# Design review: a minibinder for a fructose phosphotransferase IIB component

The target is the IIB component of a bacterial fructose-specific phosphotransferase. Its binding site combines a largely hydrophobic helix face with neighboring loops. All structures and outcomes described here are predictions, and none comes from an experiment.

Target sequence: MNNIKLVRVDFLLIHGKVITKWRNIISATEIVIVDDKLSKDSFLAEIYVMAPPLGVDVHVMAEEDFIKASQEGYFDTNKINILVLFKSIGNIKHLMAKDIVFNAVQVGELGGGVNRRSVVNDISIDDQDLQDLKFIQSQGTAVYFQVTP

Starting binder, 92 residues: GIRRVKAVNIEKESEEPNPAVDAVIREIERLAGEGLEVSEHVRNILRLFKENAPDMLLSDVENKPDYVRLVYESDTTTVTILIDVIDDDDLQ

Here is the predicted structure of the unmutated complex.
């Protein structure tokens, strides 16, 4: 999937100031948000599509839409720069269990909470996240924790 | 039912004067009086910022049955827009 230049987990999705920096660094012209819940909420999905500046196309995809796009070769042409965003580690694990393989996953901002432990500043995980990260790594995917460039 | 704009409350925090943002706020407030569908009003807000204050980026969205909240931010300015919502089914 040569069009995909960054795969990031960020619970703020595209609303955080940090994602703008990552978008610029990889020269992304497209952002693909993979989130079943968001894809069913046409009001919020429209906001995510309309809010970005000119020159950046945002697509909100259900998991099955992403799989279909991958099977159709959308991610393979090496003609565009795509940033793929997930809200949680579990969402990536669930997609990868359906034979989607990423070269690397950047774990970005994930909020704190009960039974969540800080890995680095602004990145907290729970036991399920840890199990999901082990699965992701077992598929040959590199995992690294990084908020800012 | 159809969700309509009941009222809009806008708070701006800015380190410096920002006339472009002030103009966007005035237009949002003017449009709030038209009783638009919430989705149409939000589309207008998104367009107004994109066209007139492109340095302001949407940093938060909260969508609830009785309100929608949008937060726009730049390095120097934060604008919080609270849209009070009424459902046509509740107009009695």
């Amino acid at each position: 999937m040569n069009n995909i230049k960054l795969v990031r987990v960020d619970f703020l999705l595209i609303h955080g100031k940090v994602i703008t920096k990552w978008r610029n660094i990889i020269s992304a012209t497209e952002i693909v948000i993979v989130d079943d819940k968001l894809s069913k909420d046409s009001f919020l999905a429209e906001i995510y599509v309309m809010a970005p500046p000119l020159g950046v196309d945002v697509h909100v995809m259900a998991e099955e839409d992403f799989i279909k796009a991958s099977q159709e070769g959308y991610f393979d042409t090496n003609k565009i720069n795509i940033l793929v965003l997930f809200k949680s580690i579990g969402n990536i694990k669930h997609l990868m269990a359906k034979d989607i393989v990423f070269n690397a996953v950047q774990v970005g901002e994930l909020g704190g909470g009960v039974n969540r432990r800080s890995v680095v500043n602004d990145i907290s995980i729970d036991d399920q996240d840890l199990q999901d990260l082990k699965f992701i790594q077992s598929q040959g995917t590199a995992v690294y924790f990084q908020v800012t460039p | 039912g159809i969700r309509r704009v009941k009222a809009v409350n806008i708070e701006k925090e800015s380190e410096e004067p920002n006339p472009a943002v002030d103009a966007v706020i005035r237009e949002i407030e003017r449009l709030a009086g038209e009783g638009l569908e919430v989705s149409e009003h939000v589309r207008n807000i998104l367009r107004l910022f994109k066209e007139n204050a492109p340095d302001m980026l949407l940093s938060d969205v909260e969508n609830k049955p009785d309100y929608v909240r949008l937060v726009y931010e730049s390095d120097t300015t934060t604008v919080t827009i609270l849209i009070d919502v009424i459902d046509d089914d509740d107009l009695q």

At the outset, the binder's second helix (Val38, Ser39, Val42, Arg43, Leu46, Lys50) runs along the target from Phe43 to Leu54. Its second strand (Leu58, Val61, Asn63) and third strand (Val68) complete the interface. Each step mutates the best design so far, and mutations are carried forward only where stated.

## The binder's helix and adjoining strands

Step 1, K50Y, is predicted to be severely damaging. Binder Lys50 hydrogen-bonds to the backbone of target Met50 and Pro52 and rests against Leu54. With tyrosine, the binder has no reliable placement, probably because a rigid ring cannot reproduce the flexible amine's approach to that backbone.

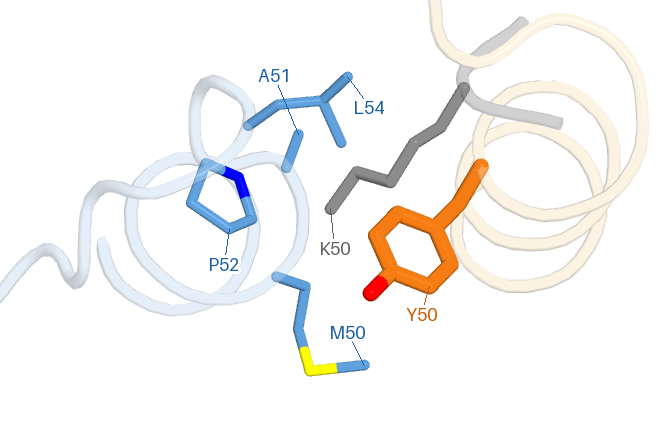
K50Y, with the old side chain in gray, the new one in orange, and target Met50, Ala51, Pro52 and Leu54 in blue. Dashes in these pictures mark polar contacts in a single prediction; the text follows the consensus of the predictions, so the two can differ.

Step 2 combines V38M, V42K, R43Y and K50I, and the modelled interface deteriorates sharply. No trustworthy pose remains. Plausible causes include a charge where binder Val42 met target Phe43 and Ile47, and the removal of the polar bonds made by binder Arg43 and Lys50.

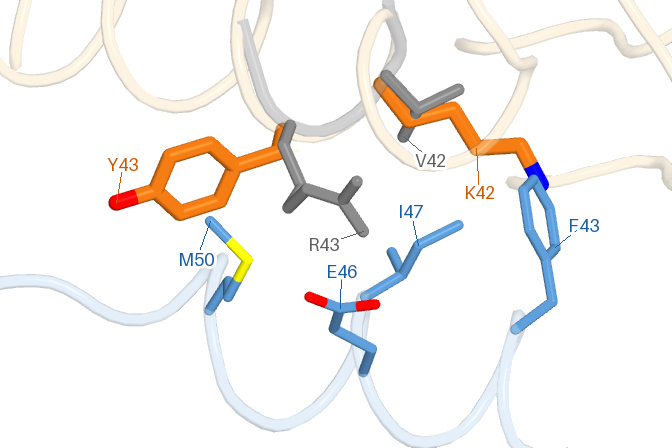
R43Y and V42K, overlaid on the earlier pose, with target Phe43, Glu46, Ile47 and Met50.

Step 3, with L46M, S59N, V61S and V68Y, is computed to be highly unfavorable. Binder Leu46 and Val61 had both touched target Ile47, and binder Val68 had met target Phe43. The variant docks uncertainly; serine at 61 may give up needed hydrophobic surface, though no mutation is isolated.

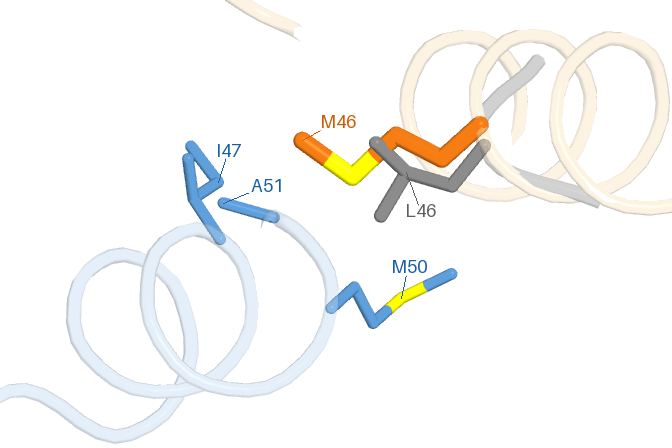
L46M with target Ile47, Met50 and Ala51.

In step 4, V38D, S39I, K50I and V61Y are predicted to be very harmful. The pose is again unresolved. Besides removing Lys50, the set puts a carboxylate where binder Val38 met target Phe43, and a bulky ring where binder Val61 fitted against target Leu44 and Ile47. Any of these could contribute.

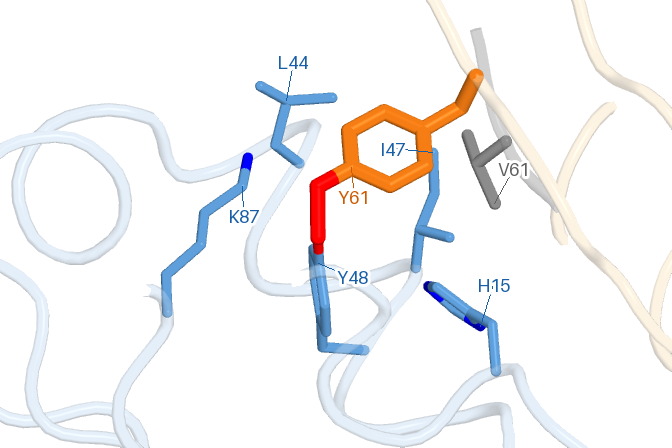
V61Y with target His15, Leu44, Ile47 and Tyr48.

## Around target Glu46 and Phe43, and a binder loop

Step 5, R43E, is predicted to be deleterious. Binder Arg43 forms a salt bridge with target Glu46 and leans on Met50. Glutamate keeps the methionine contact but brings like charges together, so repulsion in place of attraction is the likely cost.

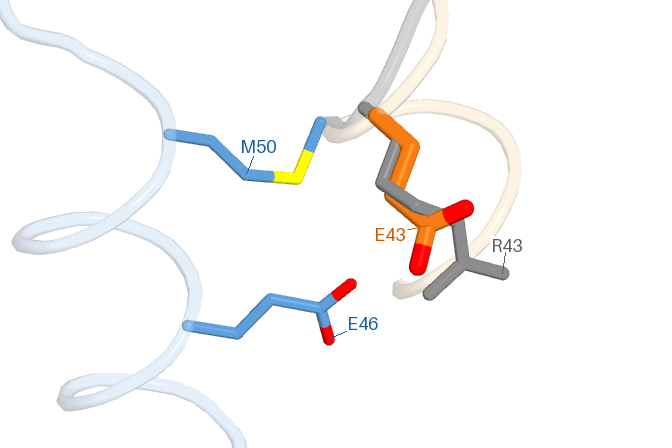
R43E with target Glu46 and Met50.

With S39I, S59Y, D60Y and N63M in step 6, the modelled interface deteriorates. Binder Tyr59 reaches target Gly16, and binder Met63 adds target Ile47 to its partners. However, binder Arg43 leaves target Met50 and binder Val68 leaves target Phe43, suggesting that the added bulk disturbs the existing fit.

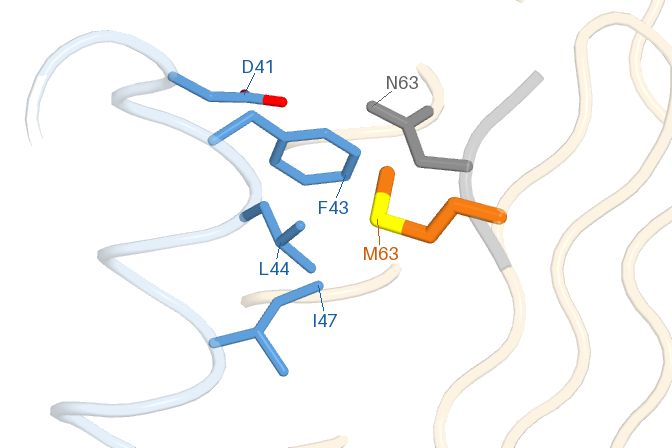
N63M with target Asp41, Phe43, Leu44 and Ile47.

Step 7 introduces V38I, V42L, L58Q and N63F, which are computed to be strongly unfavorable. No dependable complex emerges. Enlarging several side chains around target Phe43 may crowd it, while glutamine puts a polar group where binder Leu58 met target His15 and Ala51.

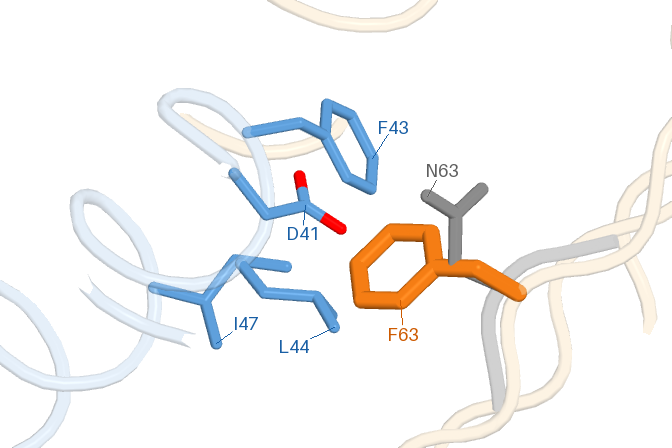
N63F, overlaid on the earlier pose, with target Phe43, Leu44 and Ile47.

Step 8, V38L, is predicted to be advantageous and is carried forward. Both side chains lie against target Phe43 from the binder's helix. The partner is unchanged, but the longer leucine presumably covers its aromatic ring better.

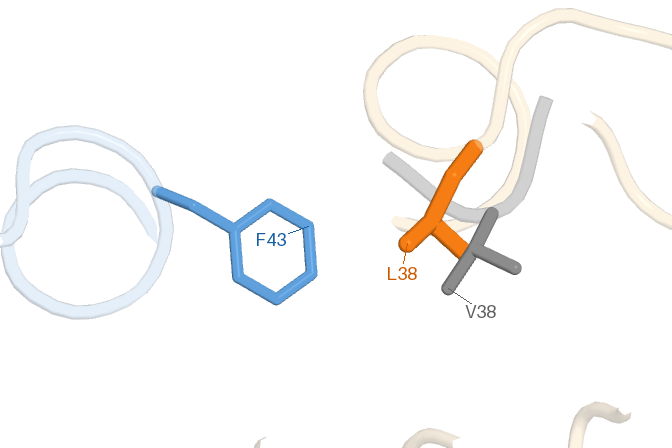
V38L with target Phe43.

Step 9, S14A, is predicted to be neutral and is not kept. Neither side chain at this binder loop position makes lasting contact with the target.

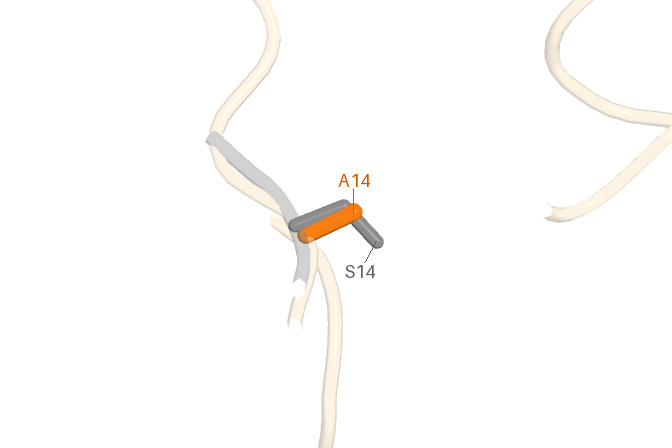
S14A, with no target residue close enough to draw.

## Along the target helix to Pro52 and Leu54

Step 10 applies S39T, V42A, K50I and T80I, and is predicted to be highly damaging. Binder Ala42 keeps target Phe43 but no longer reaches Ile47. Binder Ile50 only grazes target Met50, without lysine's hydrogen bonds, and binder Leu58 loses target Ala51. The helix appears to loosen at both its hydrophobic and polar contacts.

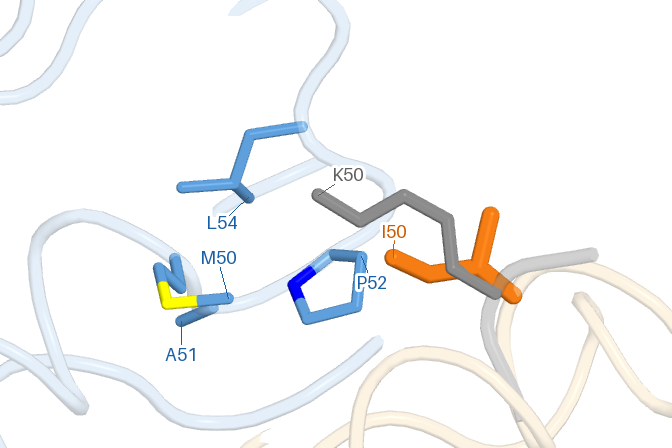
K50I with target Met50, Ala51, Pro52 and Leu54.

Under S39L, V42M, L46Y and K50E in step 11, the modelled interface deteriorates greatly. The binder cannot be placed with confidence. Larger residues may not fit where its Val42 and Leu46 met target Ile47, and glutamate's carboxylate cannot donate lysine's hydrogen bonds.

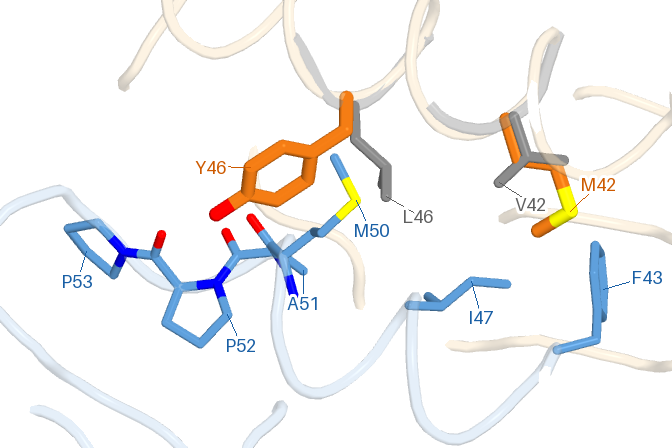
L46Y and V42M, overlaid on the earlier pose, with target Phe43, Ile47, Met50 and Ala51.

Step 12, K50H, is computed to be unfavorable. Histidine settles against target Pro53 but gives up the backbone hydrogen bonds and the Leu54 contact. Packing also lapses between binder Arg43 and target Glu46, and between binder Leu46 and target Ile47, suggesting that lysine helps position the whole helix.

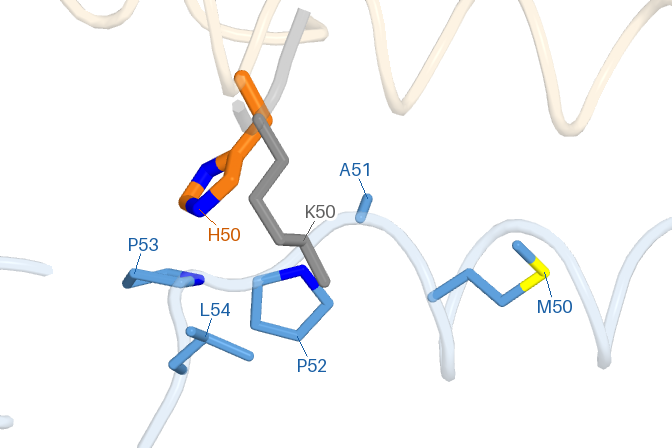
K50H with target Met50, Pro52, Pro53 and Leu54.

## The binder's sheet and neighboring helix

Step 13, with E15P, S59Y and D60N, is predicted to be beneficial, and all three mutations are kept. On the binder's second strand, Ser59 only brushed target His15, whereas Tyr59 lies against both His15 and Leu12. Binder Asn60 lightly touches target Leu12, binder Leu57 gains target Gly16, and binder Pro15 stays out of contact. Tyrosine's broad ring is a plausible contributor, but it is never tested alone and also appears in the unfavorable step 6.

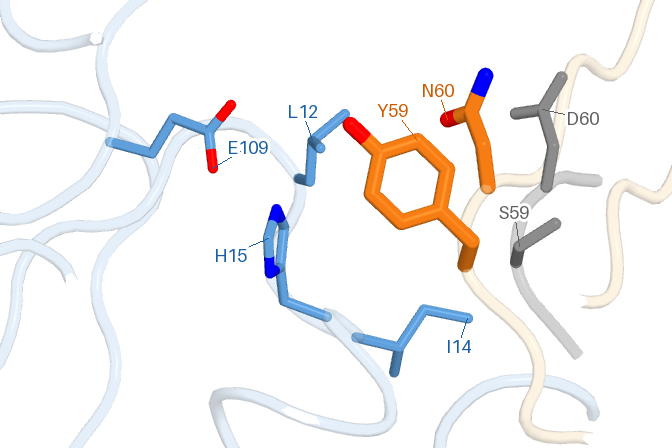
S59Y and D60N with target Leu12, Ile14 and His15.

Step 14, L70F, is predicted to be tolerated, with no clear gain, and is not retained. From the binder's third strand, phenylalanine reaches target Ile47, which leucine did not. That residue may already be covered well enough that another contact adds little.

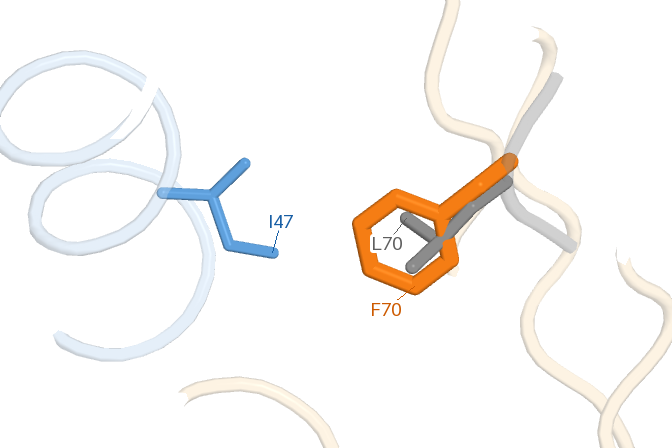
L70F with target Ile47.

In step 15, R3A, R43P, L46Q and N63Q are predicted to be harmful. Binder Gln46 adds a hydrogen bond to the backbone of target Ile47, but binder Pro43 forfeits the salt bridge and may distort the helix. Binder Gln63 loses target Leu44, and binder Lys50 slips off target Leu54. The losses seem to outweigh the new bond.

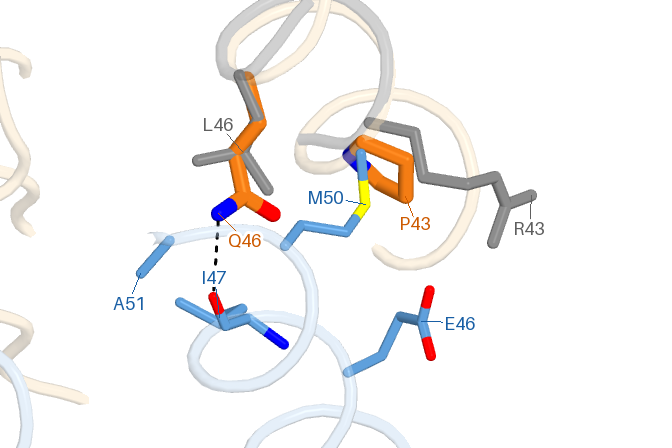
L46Q and R43P with target Glu46, Ile47, Met50 and Ala51.

## Between target Gly16 and Ala51

Step 16 makes L58I, Y59T, N60V and D75Q, and is predicted to be deleterious. In the best design so far, binder Leu58 shares a backbone hydrogen bond with target Gly16, and binder loop residue Asp75 forms a salt bridge with target Lys17. Both disappear, and the smaller Thr59 only skims target His15 and Lys17. Binder Leu57 and Val61 lose contacts too, so the strand probably sits less well overall.

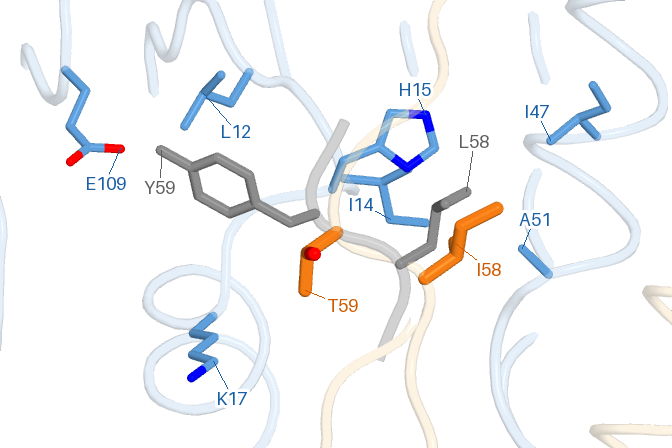
L58I and Y59T with target Leu12, His15, Lys17 and Ala51.

With M56E, L58M, N63S and L82Y in step 17, the modelled interface improves, and all four mutations are carried forward. Binder Met58 preserves the bond to target Gly16 and the Ala51 contact while extending to Ile47 and Tyr48. Binder Ser63 makes only slight contact with target Phe43 and Leu44, and binder Glu56 and Tyr82 make none that lasts. Flexible methionine filling a hydrophobic space is the most visible explanation, although its effect is not isolated.

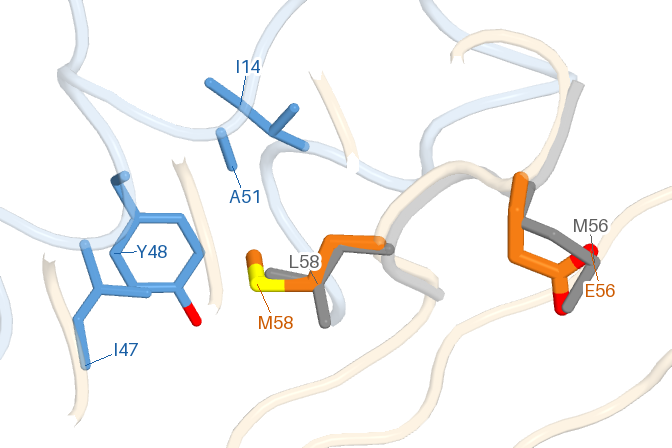
L58M and M56E with target Ile14, Ile47, Tyr48 and Ala51.

Step 18, with L46I, K50L and N60V, is computed to be very unfavorable. Binder Ile46 loses target Ile47, binder Leu50 cannot make lysine's hydrogen bonds, and binder position 60 trades target Leu12 for His15. Although binder Ser63 gains target Leu44, binder Met58 parts from target Gly16 and Ile47, suggesting a disturbance across both helix and strand.

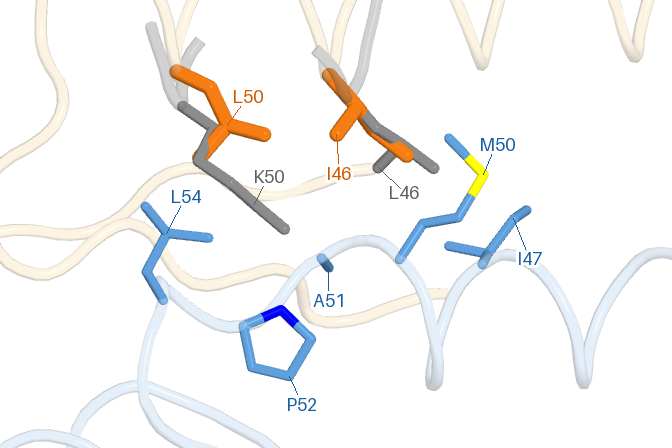
L46I and K50L with target Ile47, Met50, Pro52 and Leu54.

## The whole interface

The best design overall comes from step 17 and is predicted to be far better than the start. It carries E15P, V38L, M56E, L58M, S59Y, D60N, N63S and L82Y.

Final binder: GIRRVKAVNIEKESPEPNPAVDAVIREIERLAGEGLELSEHVRNILRLFKENAPDELMYNVESKPDYVRLVYESDTTTVTIYIDVIDDDDLQ

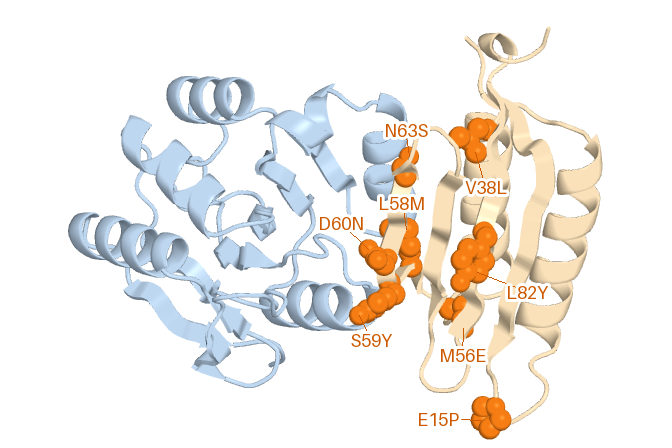
The final complex, with the target in pale blue, the binder in pale orange, and side chains that differ from the start as orange spheres.

The predictions favor aliphatic side chains over the target's helix face from Phe43 to Ala51: leucine at binder positions 38 and 46, and valine at 42, 61 and 68. Of these, only Leu38 is supported by a single mutation. The clearest polar preferences are binder Arg43, opposite target Glu46, and binder Lys50, bonded to the backbone of target Met50 and Pro52. Every variant that replaces either is predicted to fare worse.

On the binder's second strand, the favored combination has a flexible hydrophobic Met58 reaching target Ile47 and Tyr48, with its backbone bonded to Gly16, and an aromatic Tyr59 against target Leu12 and His15. Nearby, the binder's acidic Asp75 pairs with target Lys17. These preferences rest on grouped mutations and are less certain.

The predictions argue against an acid facing target Glu46. More tentatively, they discourage charges beside target Phe43, proline in the binding helix, and enlarging several central side chains at once. Added contacts appear most useful when they extend the interface and leave the existing anchors in place.